# Mutating a helical minibinder against a Chromobacteriaceae periplasmic protein

A phenylalanine on a target helix marks this binding site, alongside small alanine and glycine residues and the aliphatic side chains of nearby strands. The target is a periplasmic or secreted protein from Chromobacteriaceae, possibly one domain of it, and the binder is a 77-residue minibinder.

Target sequence: MRKNRIKPMLLCCMLAAAAPLASAADGIQLNLSANAQRDVANDQISATLYVQQSNNQAAVLADRLNKATANGLAIGRGYKDVQLSSGSYSTWPSYDKNGKITGWQGRSEIQLKSKDFAQAAELIGKLQQTMLLEGVQFGVSDEARRKAEQSMIPEAIANLKGQAEVAARALGKNVVNIQQLDIGQQSHGFRPPVMMMKASMAGAEAANVSQPDLQPGQTQLQLQVSGKVELK

Starting binder: GSSDADDAADRDFQIMILQLLMMLAQLQRQRQRGDFDDEEFREEIREIRDMIADLIKDGKGDNPALQDLMEEFESLQ

The two are predicted to dock like this:
Amino acid sequence: MRKNRIKPMLLCCMLAAAAPLASAADGIQLNLSANAQRDVANDQISATLYVQQSNNQAAVLADRLNKATANGLAIGRGYKDVQLSSGSYSTWPSYDKNGKITGWQGRSEIQLKSKDFAQAAELIGKLQQTMLLEGVQFGVSDEARRKAEQSMIPEAIANLKGQAEVAARALGKNVVNIQQLDIGQQSHGFRPPVMMMKASMAGAEAANVSQPDLQPGQTQLQLQVSGKVELK
Amino acid sequence: GSSDADDAADRDFQIMILQLLMMLAQLQRQRQRGDFDDEEFREEIREIRDMIADLIKDGKGDNPALQDLMEEFESLQ
């Protein structure tokens, strides 16, 4: 007769049931979240260059835009520390006053990224002979972003542990273990660069802002961690 | 160290070149619109000229990026 196999499960449940309030006093799980923040220097330049042209024939326009962009990309291949790639491409018709198509306009872009400001400045200077510079922005490179986010993990976990220790003291318990941890990456703060102004600062004239100061600036990165912490 | 000072001076020079390239792009767009007689346009030309002169005084006049920029700047006047 093997009736005892059914009863052992009830006995295990009884042992678990006999401990739940003692386990609540001896072991409590907390669900917590914490953040770390870091201002990271912008170490990367990005730029957009473009050509915009018109032609009566759409096929001729497309050929000229493609050739101008291909030439720009070819010049960029001489710059090993500059990433140069195709950007947006668009064409649209021109109309007369009667709504009849009279020609075509188009725009083709090149995107530039680099951590090497000298090569970027030289390449942009060469490209401006045949293209227009739309703008220059500073940002955080993927490498610097990953490095900073990795360095924030210990800080975010320390913040989580600190919160758990405050809760443990209020409950008369101790922090025992982190049982589960989720590490997420959050949004960035963007600070657009401003153009460099003349170095003359003789008197702060309130209305005399002739040129913006072009400074790389910083980006604020945030890292959030969430987890379950065991107290006993 | 003097190596940190040389790196900072080189970075400042490259930032100045980037600023001049941005200002030149603004002039090129204004030229396409035909705005050469605007007082704001003339002020921008004076500022570019002054910045280039400062770089030449600092011994940067032989820099190839600055030379290319100066040629394009003269072509817009």

Every structure and every gain or loss in binding described here is computed, and none has been checked by experiment.

## 1. Met22→Pro/Glu44→Leu

The predicted effect of Met22→Pro/Glu44→Leu is strongly negative. Met22, in binder helix 1, rests against target Leu133, Gly135, Val136 and Met195, while Glu44 in helix 2 has no lasting contact. The variant cannot be placed reliably. Proline probably disrupts the helix, though the mutations are not tested separately.

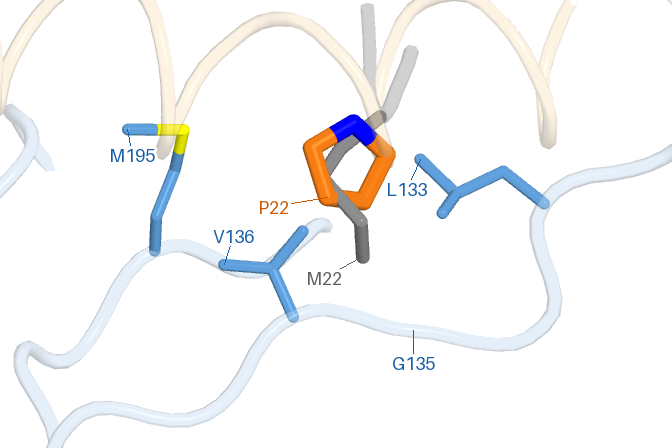
Met22→Pro, with the old side chain gray, the new one orange, and target Leu133, Gly135, Val136 and Met195 blue. Dashes in these pictures mark polar contacts in a single prediction; a bond that most other predictions lack is treated as absent in the text.

## 2. Leu18→Thr/Glu72→Gln

With Leu18→Thr/Glu72→Gln, the design is far less likely to bind, by the model. Leu18 in helix 1 meets target Ile45 and Ala121, and Glu72 in helix 3 grazes target Gln128. No dependable pose emerges afterward. Small, polar threonine may suit the hydrophobic patch poorly, but Gln72 could contribute.

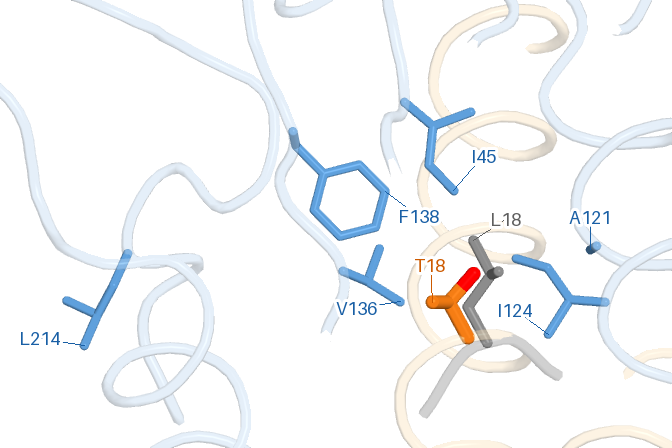
Leu18→Thr among target Ile45, Ala121, Ile124, Val136, Phe138 and Leu214.

## 3. Asp68→Ile

Asp68→Ile has a negative predicted effect. This helix 3 position trades a salt bridge to target Lys126 for packing against Glu122, Gly125 and Lys126, and the pose shifts. In this background, the packing apparently fails to compensate.

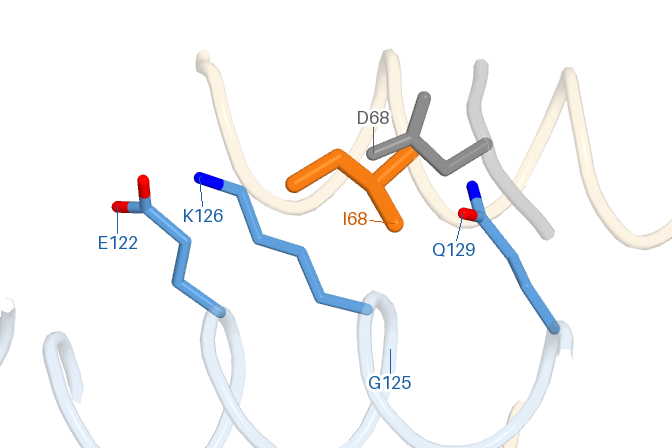
Asp68→Ile beside target Glu122, Gly125, Lys126 and Gln129.

## 4. Leu18→Tyr/Ala25→Gly

The model finds Leu18→Tyr/Ala25→Gly much less likely to bind than the start, which remains the running best. Leu18 lies against target Ile45 and Ala121, and Ala25 against target Leu133, but the variant's placement is uncertain. Tyrosine may crowd the site, glycine may loosen helix 1, or both.

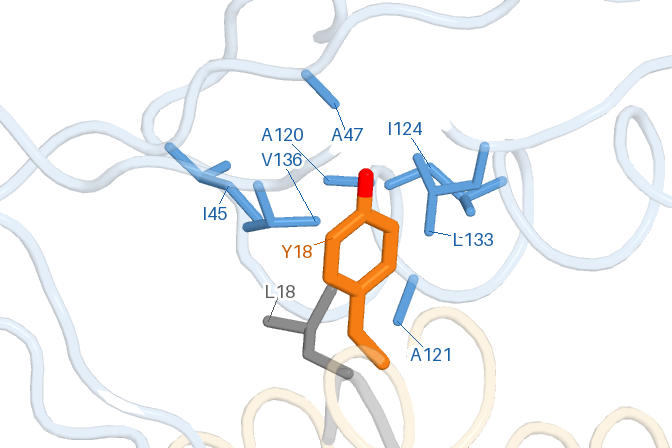
Leu18→Tyr laid onto the earlier design's pose, near target Ile45, Ala121, Ile124 and Val136.

## 5. Arg29→Lys/Glu44→Arg

For Arg29→Lys/Glu44→Arg the predicted effect is positive, and this becomes the running best. Lys29 in helix 1 preserves arginine's hydrogen bond to the target's Leu133 backbone. Position 44, previously without a steady partner, now brushes target Ala202, Ala206, Ala207 and Gln211. The pose also moves, and neither mutation can be credited alone.

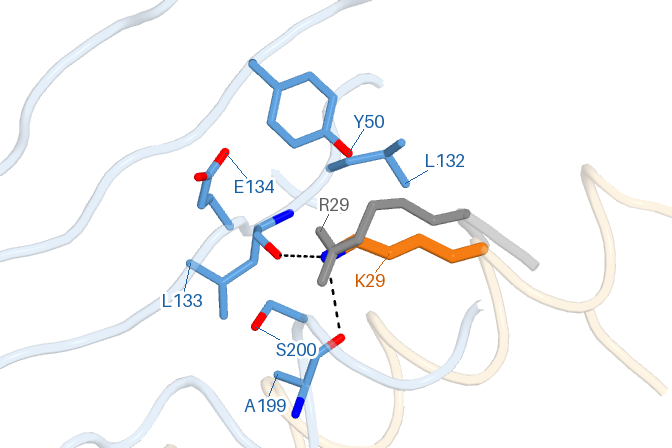
Arg29→Lys near target Tyr50, Leu132, Leu133 and Glu134.

## 6. Glu72→Leu

Glu72→Leu makes binding more likely, by the model, and is carried forward. Glutamate only skims target Gln128 and Gln129, whereas leucine settles against Gln128, and binder Gln28 gains a hydrogen bond to that same residue. Leucine plausibly covers the glutamine's methylene groups while leaving its amide available.

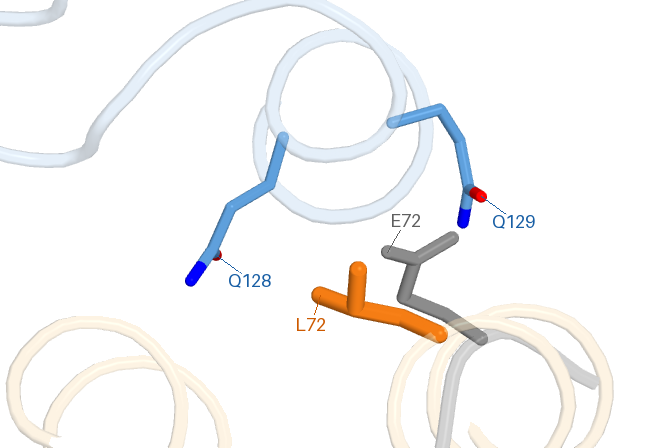
Glu72→Leu beside target Gln128 and Gln129.

## 7. Gln19→Asn

The prediction for Gln19→Asn is negative, so glutamine stays. In helix 1, Gln19 lightly touches target Met195, Pro212, Asp213 and Leu214. Asparagine sits against Asp213 and Leu214 and hydrogen-bonds to the latter's backbone, while binder Met22 and Met23 also gain contacts. These additions do not explain the decline.

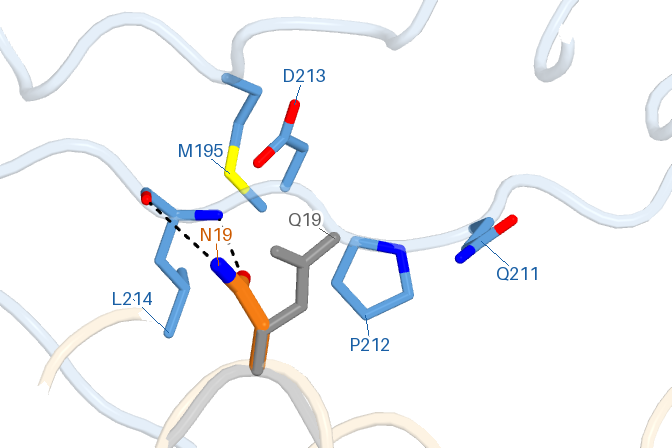
Gln19→Asn near target Met195, Pro212, Asp213 and Leu214.

## 8. Glu43→Arg

Glu43→Arg leaves predicted binding about the same and is not kept. Neither side chain at this helix 2 position steadily reaches the target, which probably explains why reversing the charge matters little.

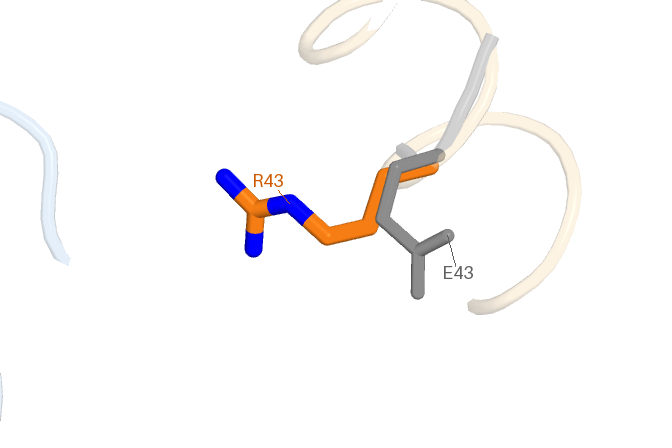
Glu43→Arg, with no target residue close enough to draw.

## 9. Arg11→Gly/Leu18→Val

Arg11→Gly/Leu18→Val has a large negative predicted effect. Arg11 in helix 1 hydrogen-bonds to the target's Asn42 backbone and leans on its Phe117 and Pro216, all of which glycine loses. In a shifted pose, Val18 retains target Ile45 and Ala121 and adds Val136 and Leu214. Losing arginine may be costly, and both new residues favor helices less, so the cause is unresolved.

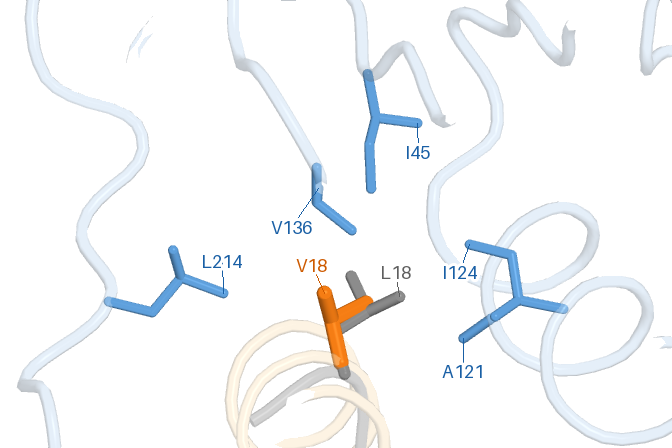
Leu18→Val among target Ile45, Ala121, Ile124, Val136 and Leu214.

## 10. Leu21→Met

By the model, Leu21→Met is less likely to bind than the running best. Methionine keeps this helix 1 position's contacts with target Ile124, Gly125 and Gln128 and adds Ala121. Gains elsewhere include a salt bridge from Lys29 to target Glu134. However, binder Ile17 loses target Ala121, and binder Gln28 loses its hydrogen bonds to target Gln128. The longer side chain may unsettle its neighbors.

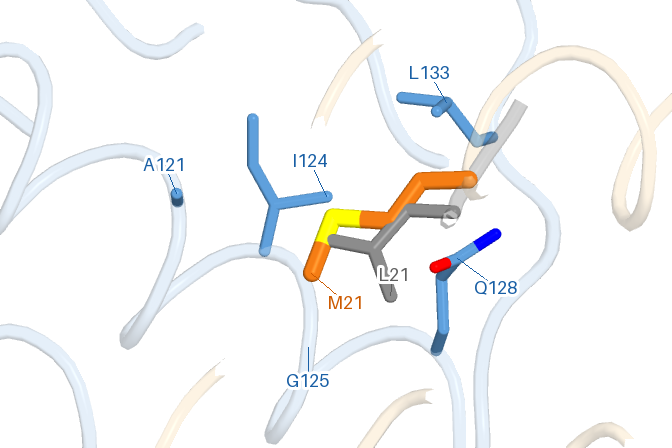
Leu21→Met near target Ala121, Ile124, Gly125, Gln128 and Leu133.

## 11. Leu72→Tyr

Leu72→Tyr is sharply negative in the prediction. Leucine's contact with target Gln128 disappears, tyrosine finds no stable partner, and binder Gln28 no longer bonds to Gln128. The binder shifts, bringing Leu20 against target Met201 and Met22 against target Pro212. The ring seems too bulky for the space leucine fills.

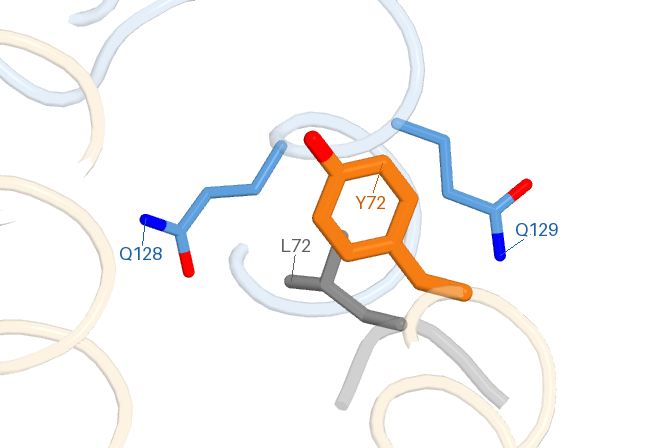
Leu72→Tyr beside target Gln128 and Gln129.

## 12. Asp68→Ile

On the current running best, Asp68→Ile has a positive predicted effect and is kept. Aspartate's salt bridge to target Lys126 and a backbone hydrogen bond with target Gln129 give way to packing along Glu122, Gly125 and Lys126. Binder Ala65 also gains target Ala121.

Isoleucine has the same partners as in trial 3, but the binder now carries Lys29, Arg44 and Leu72. Perhaps Leu72, a turn away, seats helix 3 so that nonpolar packing pays off, although no variant isolates this.

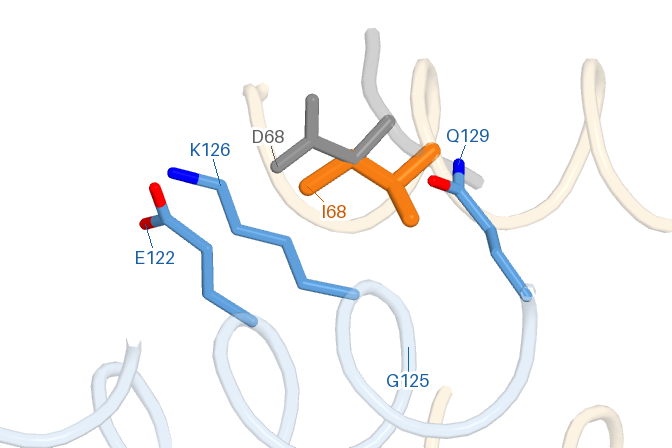
Asp68→Ile with target Glu122, Gly125, Lys126 and Gln129.

## 13. Asp12→Glu

The predicted effect of Asp12→Glu is neutral, and aspartate stays. Neither acid at this helix 1 position holds a target contact, so the extra methylene appears to add nothing.

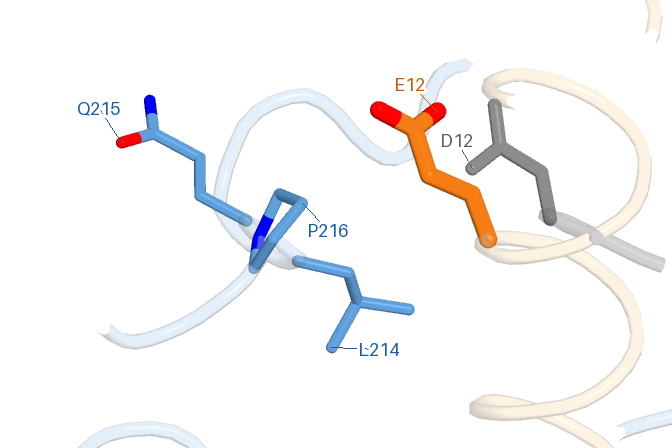
Asp12→Glu near target Leu214, Gln215 and Pro216.

## 14. Gln19→Asn

With Ile68 present, Gln19→Asn is about as likely to bind as the running best, by the model, and is not adopted. A glancing contact with target Asp213 gives way to packing against target Leu214. As in trial 7, closer contact here brings no predicted benefit.

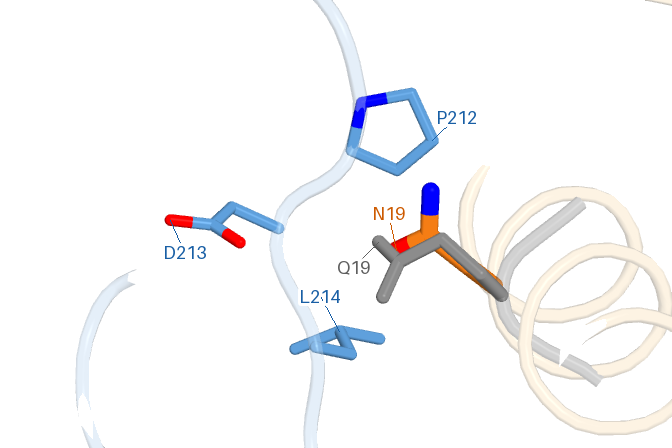
Gln19→Asn beside target Pro212, Asp213 and Leu214.

## 15. Leu24→Tyr

Leu24→Tyr makes no clear difference to predicted binding, so the running best stands. From helix 1, tyrosine presses against target Gln128, which leucine only grazes. As the pose shifts, binder Pro64 and Leu72 gain target Glu122 and Gly125, respectively. Binder Leu21 loses target Gly125, Ala65 loses target Ala121, and Gln28 loses its bond to the target's Gln128 side chain. The gains and losses may cancel.

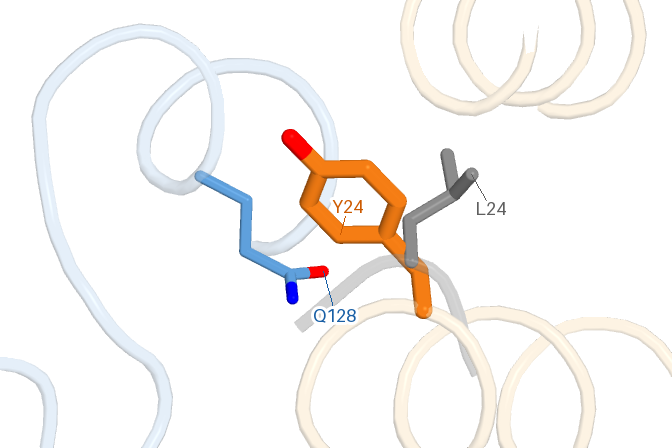
Leu24→Tyr beside target Gln128.

## 16. Asp35→Asn

Modelled binding is essentially unchanged by Asp35→Asn, which is not retained. This binder loop position makes no persistent target contact, with or without its charge.

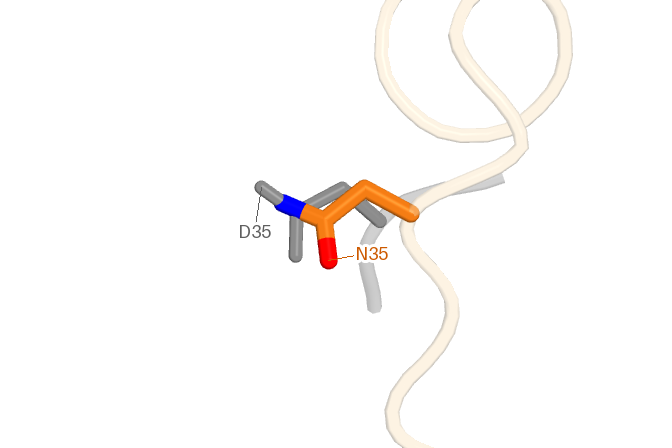
Asp35→Asn, with no target residue near enough to show.

## The final design

The overall best comes from trial 12 and carries Arg29→Lys/Glu44→Arg/Asp68→Ile/Glu72→Leu. It is far more likely to bind than the start, by the model, and its interface is predicted with confidence.

Final binder: GSSDADDAADRDFQIMILQLLMMLAQLQKQRQRGDFDDEEFRERIREIRDMIADLIKDGKGDNPALQILMELFESLQ

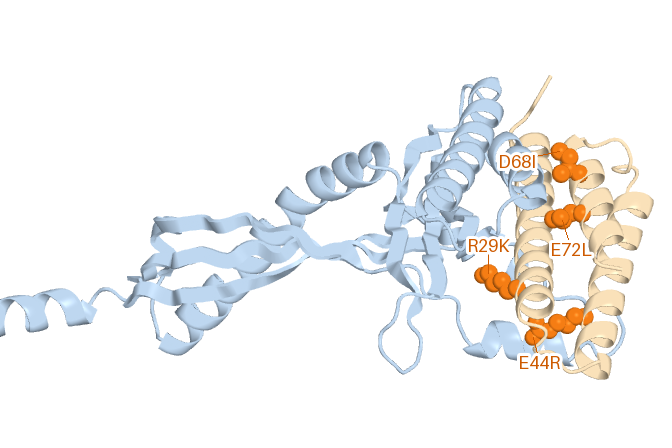
The final complex, with the target pale blue, the binder pale orange and side chains that differ from the start as orange spheres.

## What this target wants

The predictions favor a largely hydrophobic face on binder helix 1. Arg11, Gln14 and Ile15 gather around target Phe117. Leu18 meets target Ile45 and Ala121, Leu21 covers target Ile124, Gly125 and Gln128, and Met22 and Ala25 reach target Val136 and Leu133. Hydrogen-bonding side chains complete this face, with Gln28 engaging target Gln128 and Lys29 the backbone of target Leu133 and Glu134.

On helix 3, the predictions favor aliphatic side chains even against polar partners: leucine at 72 beside target Gln128 and Gln129, and, with the other retained mutations present, isoleucine at 68 over target Glu122, Gly125 and Lys126.

They disfavor tyrosine at 72 and methionine at 21, and asparagine at 19 offers nothing. Replacing Leu18 or putting proline or glycine into helix 1 also looks risky, although that evidence comes only from paired mutations. Single mutations at positions without steady target contact leave predicted binding about where it is.